The antibody covers a mostly helical face of its target, rich in charge, where acidic and basic side chains sit close to a few greasy ones. The target is a DUF2489 domain-containing protein from Mucilaginibacter, and the binder is an antibody Fv. Every structure and every outcome described here was computed; none was measured in an experiment.

Target sequence: MGKLAGKQFNLNYMTLNQHAEFKRNNLIKKLVSNSRAIISNQIALPLGVKKMNMIISWIAHIEPIGNINLTVFKEYMSETGNLPLGSERLHYNPEFLKLQDEQLDRITIRFKAEVIDKCFEIIKNYADPISG

Starting Fv, heavy then light chain: VH: DVQLQESGPSLVKPSQTLSLTCSVTGDEFSNFGVSWIRKFPGNRLEYMGYVSSSGSTYYNPSLKSRISITRDTSKNQYYLDLNSVTTEDTATYYCANRSFSYWGQGTLVTVSA VL: DIVLTQSPATLSVTPGNSVSLSCRASQSVINDVHWYQQKSHESPRLLIKYASNLQSGIPSRFRGRGRGTRFRLSINSVETEDFGMYFCQQTFTQLFTFGGGTKLEIK

Computed backbone of the complex, before any changes:
Amino acid sequence: MGKLAGKQFNLNYMTLNQHAEFKRNNLIKKLVSNSRAIISNQIALPLGVKKMNMIISWIAHIEPIGNINLTVFKEYMSETGNLPLGSERLHYNPEFLKLQDEQLDRITIRFKAEVIDKCFEIIKNYADPISG
Amino acid sequence: DVQLQESGPSLVKPSQTLSLTCSVTGDEFSNFGVSWIRKFPGNRLEYMGYVSSSGSTYYNPSLKSRISITRDTSKNQYYLDLNSVTTEDTATYYCANRSFSYWGQGTLVTVSA
Amino acid sequence: DIVLTQSPATLSVTPGNSVSLSCRASQSVINDVHWYQQKSHESPRLLIKYASNLQSGIPSRFRGRGRGTRFRLSINSVETEDFGMYFCQQTFTQLFTFGGGTKLEIK
Repeated sequence: MGKLAGKQFNLNYMTLNQHAEFKRNNLIKKLVSNSRAIISNQIALPLGVKKMNMIISWIAHIEPIGNINLTVFKEYMSETGNLPLGSERLHYNPEFLKLQDEQLDRITIRFKAEVIDKCFEIIKNYADPISG
Repeated sequence: DVQLQESGPSLVKPSQTLSLTCSVTGDEFSNFGVSWIRKFPGNRLEYMGYVSSSGSTYYNPSLKSRISITRDTSKNQYYLDLNSVTTEDTATYYCANRSFSYWGQGTLVTVSA
Repeated sequence: DIVLTQSPATLSVTPGNSVSLSCRASQSVINDVHWYQQKSHESPRLLIKYASNLQSGIPSRFRGRGRGTRFRLSINSVETEDFGMYFCQQTFTQLFTFGGGTKLEIK
């Protein structure tokens, strides 16, 4: 039909700034949720950091986070970027995969405290930094 | 693209403090961790230590009493201070990122009376 | 400290021939050995990480292998641009250490 009226006007004709702001806020919620998952071991740290970098990149496409230093997640990925984390693992010799997993564990131990500390900082700044 | 560059005096007298700066340009919000490495005459490389992206430090035990590695995140600069130098500290000094994929050009520091 | 011993100290080769450089660790470092090239008046260039992982932009004629205490860097069909110093490094312990280097020179 004709023109949409009333409440439907906002749903059908949002400005680019309103869409971008809404999308960014949802991505920040995902950032916080992934930070909690890493801290609570709901996701393995290598996969959690990979997801963290993806979310950070998506946020940066709209407007980067400028108040928190997030570089530790990139640094970890630069050390682990060639290690199998996904379905490609099914094609590896088990003994070779064990060596790669042990290497991943040594790298993870080196970065874990820094990653966890940054996850807490993200939560503090974006979830509820003054929760009583 | 990230670039690192060392700067500081090329000549330092024995017993003084050697102070160097590593400046990082390129990826402008990149406050990654930085390591310091030196190469002595005769091509021997020595790892000196690092400062992490969170500000944590590690120092080579042979230098621990004399070394300080710090940073200024607002300037994207990192600092090496080595106290009480001797002629044995004559070397080319490098800064590098944590994965050693980016290195500065190096700066020769001569310790001489 | 983990000592890395590189041999030979100098390796002379005619371009087109293949070479192999040795790095021996004083104790097991599993596969936490990395290889660097350094030409005169340049900074070190990372070639290989974790014994065998060729870095982006490094020619496929470079190959690393080894585990435990014995590591090798191979260069198939050496080119004139390959002459220079080669260093191994371990990162198994927090105190990173380097080998003494191998100079690759034209025969």

Residues are numbered sequentially along each chain. H: and L: mark the binder's heavy and light chains; residues without a prefix belong to the target.

In the starting model, the heavy chain lay over N69, T71, E75, F111 and E114. H:N31 and H:G33 made backbone hydrogen bonds, H:S53 bonded to E75, and H:R98 packed against F111 while forming a salt bridge with E114. The light chain covered E79, Q103, R106, I107 and R110. There L:D32 paired with R106, L:K49 paired with E79, and L:Y50 combined a hydrogen bond to E79 with packing on Q103 and I107. Each variant was compared with the best design so far, called the baseline, and replaced it only if it ranked better.

## Variant 1: L:I30W

This mutation in CDR-L1 replaced an isoleucine that packed against R106 with the much larger, aromatic tryptophan. The variant ranked worse than the starting design, which stayed the baseline. The tryptophan reached both E102 and R106, and H:R98 gained a salt bridge with E75, so the loss did not come from missing contacts. The side chain's bulk may have been a poor fit here.

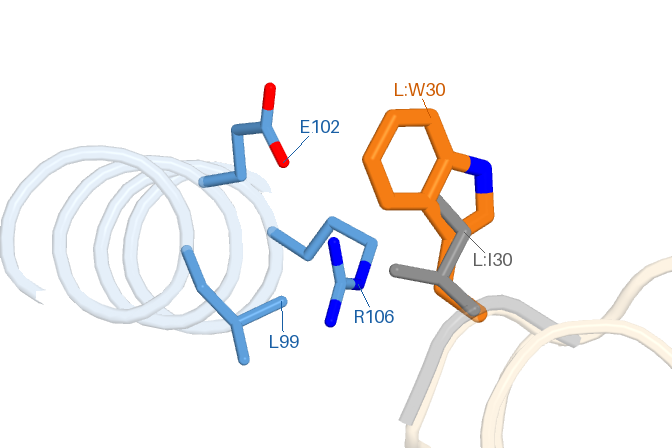
L:I30W beside target residues L99, E102 and R106, with the old side chain in gray, the new one in orange and the target's residues in blue. In every panel, a dashed line is a polar contact in that particular model; the text follows the consensus of the predictions, so the two can differ.

## Variant 2: L:I30Y

The same isoleucine, still packed on R106, was changed to tyrosine, an aromatic residue smaller than tryptophan and more polar than isoleucine. This variant outperformed the baseline in silico and became the new one. Tyrosine kept the packing on R106 and added no other listed contact. An aromatic ring with some polarity probably suits a charged arginine better than a purely aliphatic side chain does.

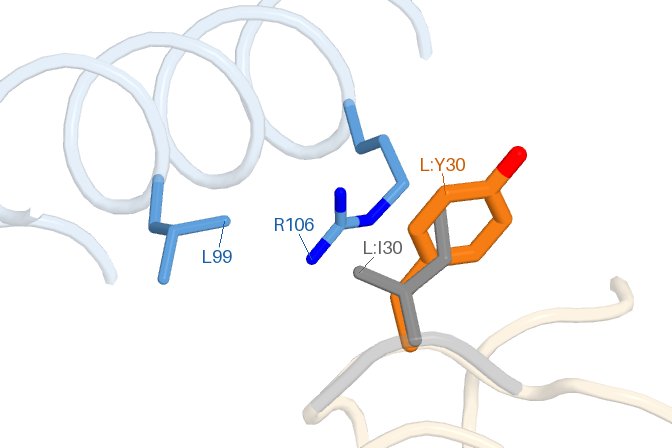
L:I30Y beside target residues L99 and R106.

## Variant 3: H:G33V

H:G33, in CDR-H1, had no side chain and met E75 through a backbone hydrogen bond. Valine put a branched, nonpolar group at that position. The mutation was predicted to destabilize the complex strongly, and the baseline was kept. The model gave valine no reliable placement, so its contacts cannot be read. Greasy bulk beside an acidic residue is a likely cause.

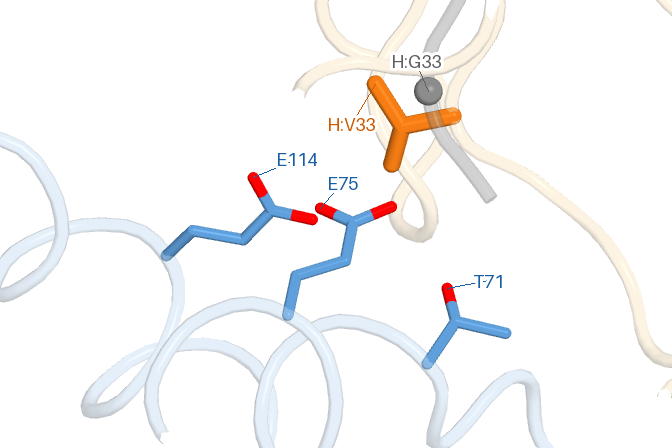
H:G33V beside target residues T71, E75 and E114.

## Variant 4: H:E28D/L:T91R

H:E28 in CDR-H1 had no steady contact with the target, while L:T91 in CDR-L3 made a backbone hydrogen bond to R110. The first mutation shortened an acidic side chain; the second swapped a small polar residue for a long, positive one. The pair ranked far worse, leaving the baseline unchanged. Neither new residue was placed with confidence. Repulsion between L:R91 and R110 could have contributed, but the two effects cannot be separated.

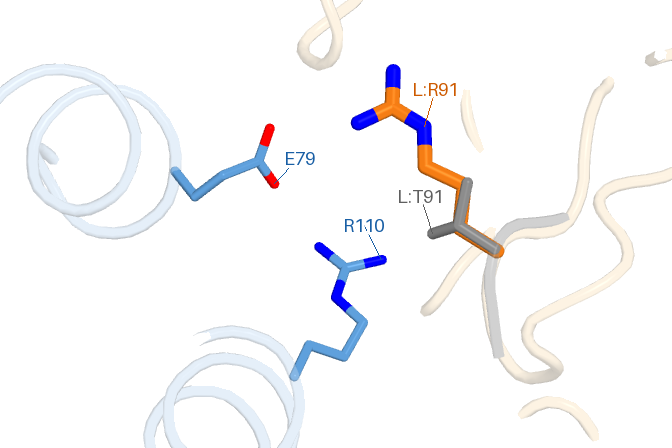
L:T91R laid onto the earlier design's pose, beside target residues E79 and R110.

## Variant 5: H:E28F/H:F29E

These neighboring CDR-H1 mutations put a phenylalanine where the glutamate had been and a glutamate where the phenylalanine had been. Neither original residue held a steady target contact. The variant underperformed in silico, and the baseline stood. The new residues made no steady contact either, so the interface offers no explanation for the drop.

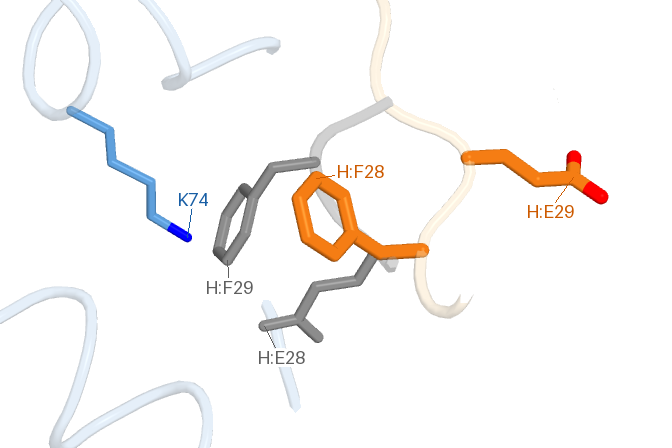
H:E28F/H:F29E in the new pose, with the old binder laid onto it, beside target residue K74.

## Variant 6: H:F32L/L:N53D

H:F32 in CDR-H1 packed on E75, and L:N53 in CDR-L2 lightly touched N82 and Q103. Leucine removed the aromatic ring from the first position, and aspartate added a negative charge at the second. The predicted ranking hardly moved, and the baseline was retained. H:L32 made only slight contact with T71 and E75, while L:D53 kept a light touch on N82. Together, the changes suggest that neither original side chain contributed much.

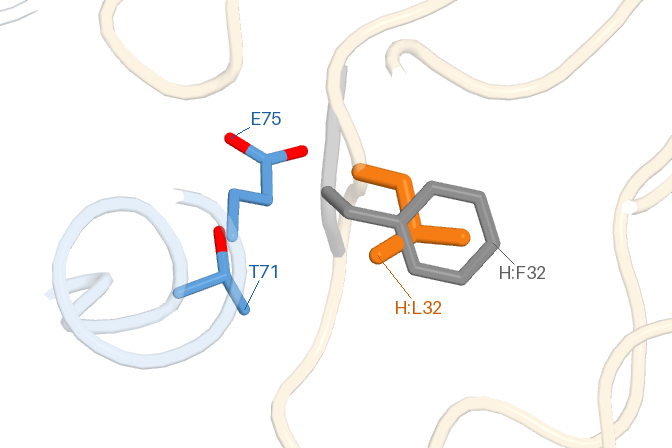
H:F32L beside target residues T71 and E75.

## Variant 7: H:G33S/H:S54N

H:G33 still offered E75 a backbone hydrogen bond, and H:S54 in CDR-H2 only grazed E114. Serine added a small hydroxyl group at the first position; asparagine brought a longer polar side chain to the second. The variant was expected to enhance affinity and became the baseline. H:S33 kept the backbone bond and added a second hydrogen bond to E75, while H:N54 packed on E114 and bonded to its backbone. Small polar groups plausibly suit these acidic residues, though the pair does not show which mutation mattered more.

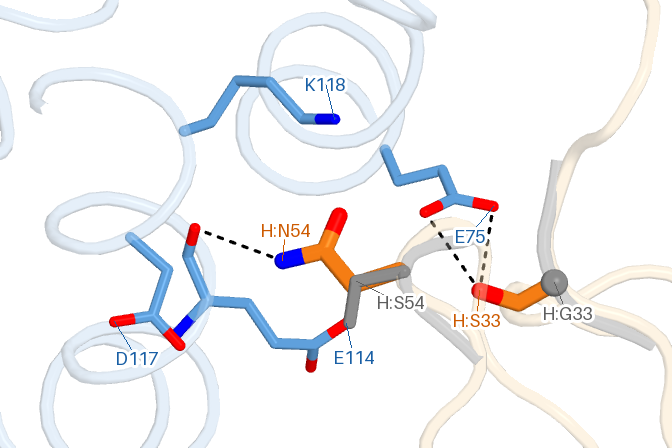
H:G33S/H:S54N beside target residues E75, E114, D117 and K118.

## Variant 8: H:F29L/H:F32G

Both mutations removed aromatic rings from CDR-H1. In the current baseline, H:F29 packed on K74 and H:F32 only brushed T71 and E75. The variant was predicted to stabilize the complex and was carried forward as the baseline. Yet H:L29 lost its steady contact, and H:G32 touched the same two residues as lightly as before. The contacts therefore do not account for the gain, nor do they divide it between the two mutations.

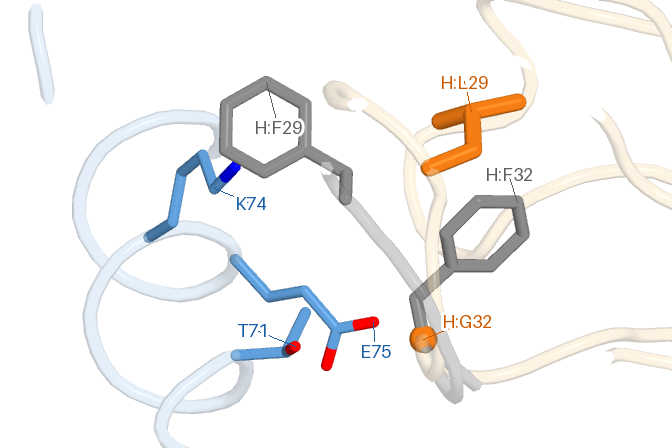
H:F29L/H:F32G beside target residues T71, K74 and E75.

## Variant 9: H:S30N

H:S30, also in CDR-H1, held T71 through a backbone hydrogen bond. Asparagine enlarged the side chain while keeping it polar and uncharged. The variant ranked level with the baseline, which was not replaced. The backbone bond to T71 survived, and H:N54 regained a hydrogen bond to the backbone of E114. Because the main contact at position 30 came from the backbone, a modest side-chain change probably mattered little.

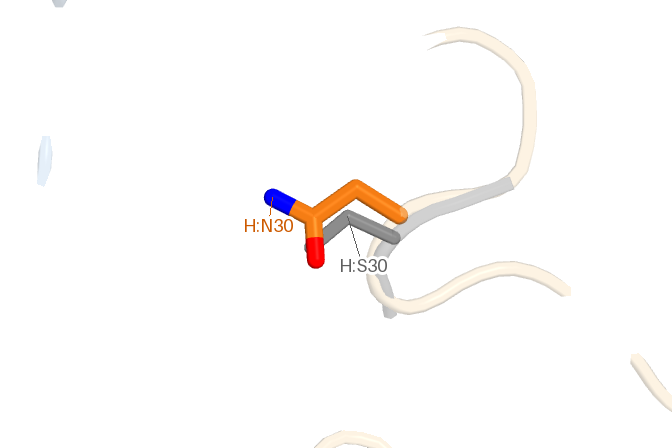
H:S30N, with no target residue close enough to be drawn.

## Variant 10: H:N31S/H:S56N

H:N31 in CDR-H1 made a backbone hydrogen bond to N69, whereas H:S56 in CDR-H2 had no steady contact. The mutations shortened one polar side chain and lengthened the other. No meaningful change in affinity was expected, and the baseline remained. H:S31 preserved the bond to N69, and H:N56 only skimmed E114. Hydrogen bonds from H:S53 to E75 and from H:N54 to the E114 backbone also appeared, without improving the ranking.

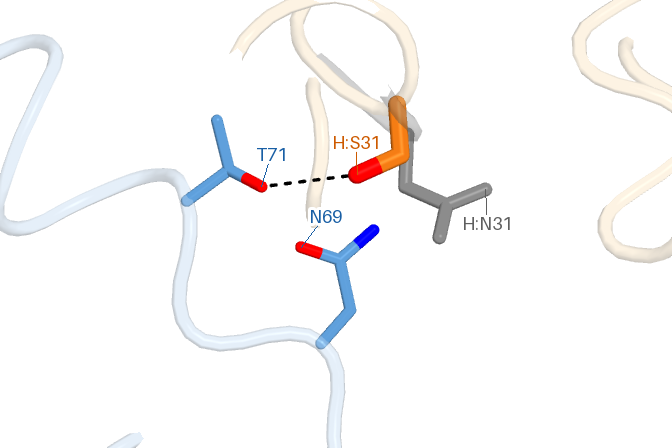
H:N31S beside target residues N69 and T71.

## Variant 11: H:S33T/L:Y30W

H:S33 made both backbone and side-chain hydrogen bonds to E75, while L:Y30 packed on R106. Threonine added a methyl group to the first residue, and tryptophan enlarged the aromatic group at the second. The pair ranked far worse, so the baseline was unchanged. H:T33 kept both bonds to E75, and L:W30 packed on E102 and R106, but H:S53 lost its backbone bond to N69. Excess bulk is a possible cause, at either position or both.

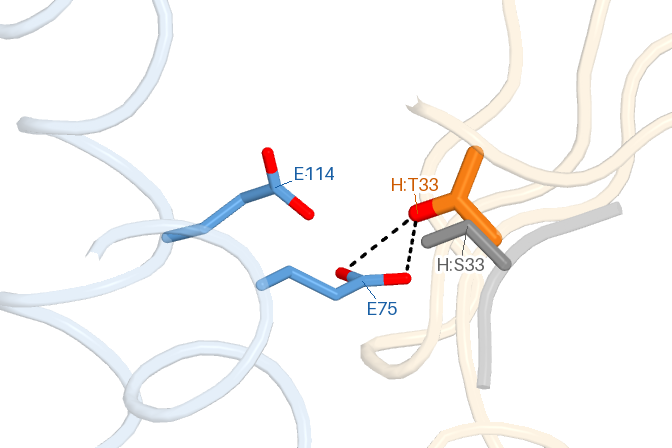
H:S33T beside target residues E75 and E114.

## Variant 12: H:E28T/L:Y30N

By this stage H:E28 made a backbone hydrogen bond to K74, and L:Y30 still packed on R106. Threonine removed the negative charge at position 28, and asparagine removed the aromatic ring at position 30. The variant was predicted to destabilize the complex by a wide margin and was not carried forward. The contact with K74 disappeared, although L:N30 still packed on R106. Losing the ring may have weakened that packing, but H:E28T could equally have contributed.

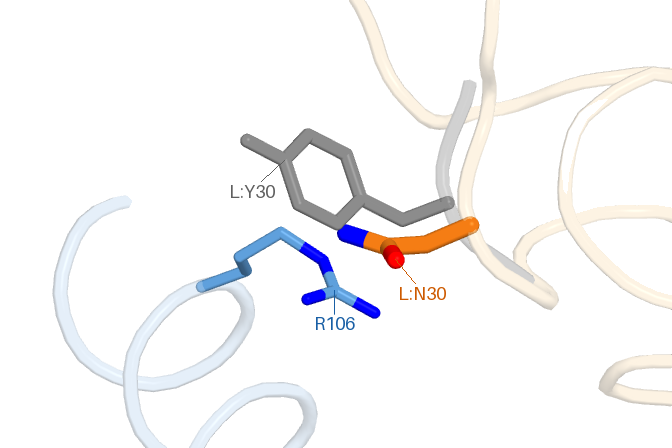
L:Y30N beside target residue R106.

## Variant 13: H:D27N/L:Y50L

H:D27 in CDR-H1 scarcely touched K74. L:Y50 in CDR-L2 did far more, bonding to E79 and packing on Q103 and I107. Asparagine neutralized the first residue, and leucine left the second with a purely greasy side chain. A large reduction in affinity was expected, and the baseline stayed in place. Neither new residue had a trustworthy position. Leucine's side chain cannot hydrogen-bond to E79, a likely part of the problem.

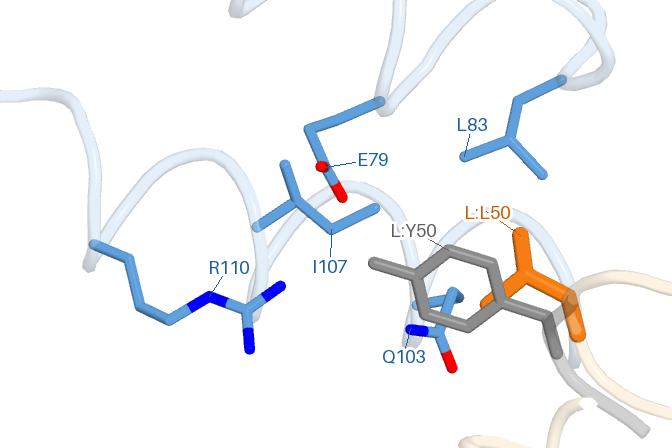
L:Y50L beside target residues E79, L83, Q103, I107 and R110.

## Variant 14: H:S53N/L:Y50R

H:S53 in CDR-H2 made a backbone hydrogen bond to N69, and L:Y50 again linked E79, Q103 and I107. The mutations introduced a larger polar residue and a long, positive one. The variant ranked far below the baseline, which was kept. Neither replacement was modelled confidently. Arginine's charge might have suited E79, but it also removed the aromatic ring and placed a positive group in a region containing R106 and R110.

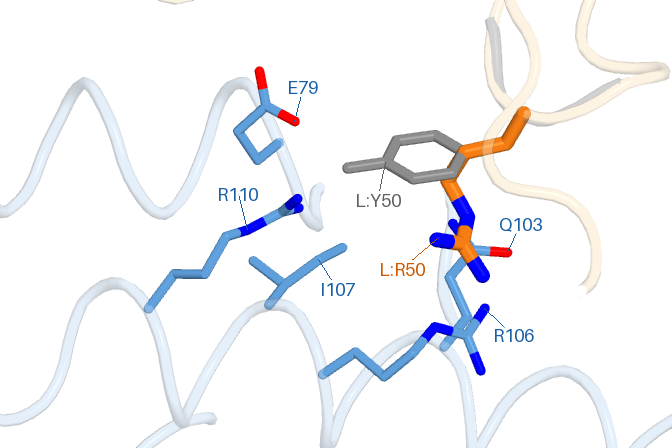
L:Y50R laid onto the earlier design's pose, beside target residues E79, Q103, R106, I107 and R110.

## Variant 15: H:N54S/L:N53T

H:N54 packed on E114, while L:N53 lightly touched N82 and Q103. Serine shortened the first side chain, and threonine gave the second a hydroxyl and a methyl group. The ranking was essentially unchanged, so the baseline persisted. H:S54 barely reached E114, but L:T53 gained a hydrogen bond to N82. One change may have offset the other, or both positions may be tolerant.

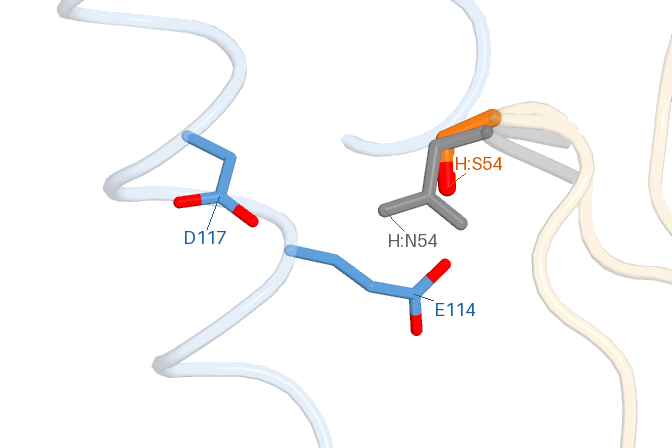
H:N54S beside target residues E114 and D117.

## Variant 16: H:G32F/H:N54S

H:G32 lightly touched T71 and E75, and H:N54 packed on E114. Phenylalanine restored a large ring at position 32, while serine again shortened position 54. The variant ranked worse and was not adopted. H:F32 made the same slight contacts as glycine, and H:S54 formed a hydrogen bond to E114. The ring added bulk without a better contact, which may explain the loss, though the pairing leaves some doubt.

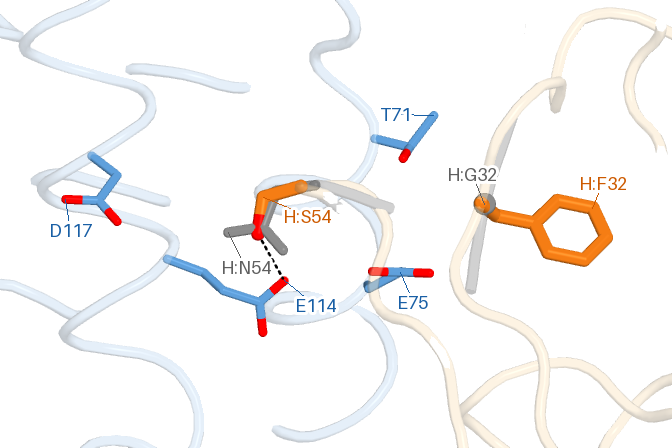
H:G32F/H:N54S beside target residues T71, E75, E114 and D117.

## The final design and what this target wants

The best design was the baseline set by variant 8. It carried L:I30Y, H:G33S, H:S54N, H:F29L and H:F32G, and was predicted to rank far better than the start.

Final Fv, heavy then light chain: VH: DVQLQESGPSLVKPSQTLSLTCSVTGDELSNGSVSWIRKFPGNRLEYMGYVSSNGSTYYNPSLKSRISITRDTSKNQYYLDLNSVTTEDTATYYCANRSFSYWGQGTLVTVSA VL: DIVLTQSPATLSVTPGNSVSLSCRASQSVYNDVHWYQQKSHESPRLLIKYASNLQSGIPSRFRGRGRGTRFRLSINSVETEDFGMYFCQQTFTQLFTFGGGTKLEIK

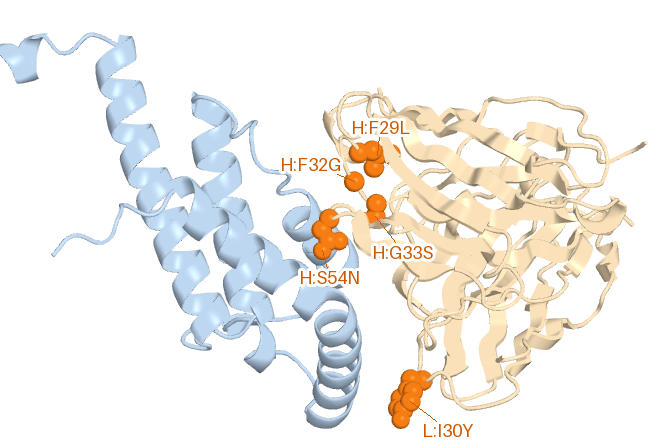
The whole final complex, with the target in pale blue, the binder in pale orange and the side chains that differ from the start shown as orange spheres.

The predictions favored a polar, charge-matched interface with aromatic residues at selected points. On the light chain, L:30 favored tyrosine against R106. Tryptophan ranked worse on its own, and asparagine appeared only in a pair that failed. L:Y50 looked valuable for joining E79, Q103 and I107; leucine and arginine both coincided with large losses, though each came with a second mutation. L:T91 is best left alone, with the same caution about its paired test.

On the heavy chain, position 33 favored something small and polar beside E75. Valine was strongly disfavored on its own, while serine gained and threonine lost only in pairs. Position 32 seemed to need no large ring. Asparagine at position 54 arrived with a gain, but serine there was not clearly harmful. H:S30 and H:N31 mainly used their backbones and tolerated small polar changes. H:E28 had no successful replacement, although every attempt was paired.

The modelled salt bridges also merit keeping: H:R98 with E75 and E114, L:D32 with R106, and L:K49 with E79. None of these binder residues was mutated, so their importance is inferred from contacts alone. Overall, the predictions advise against greasy bulk near E75, against losing the tyrosines facing R106 and E79, and against assuming that more contacts mean a better design.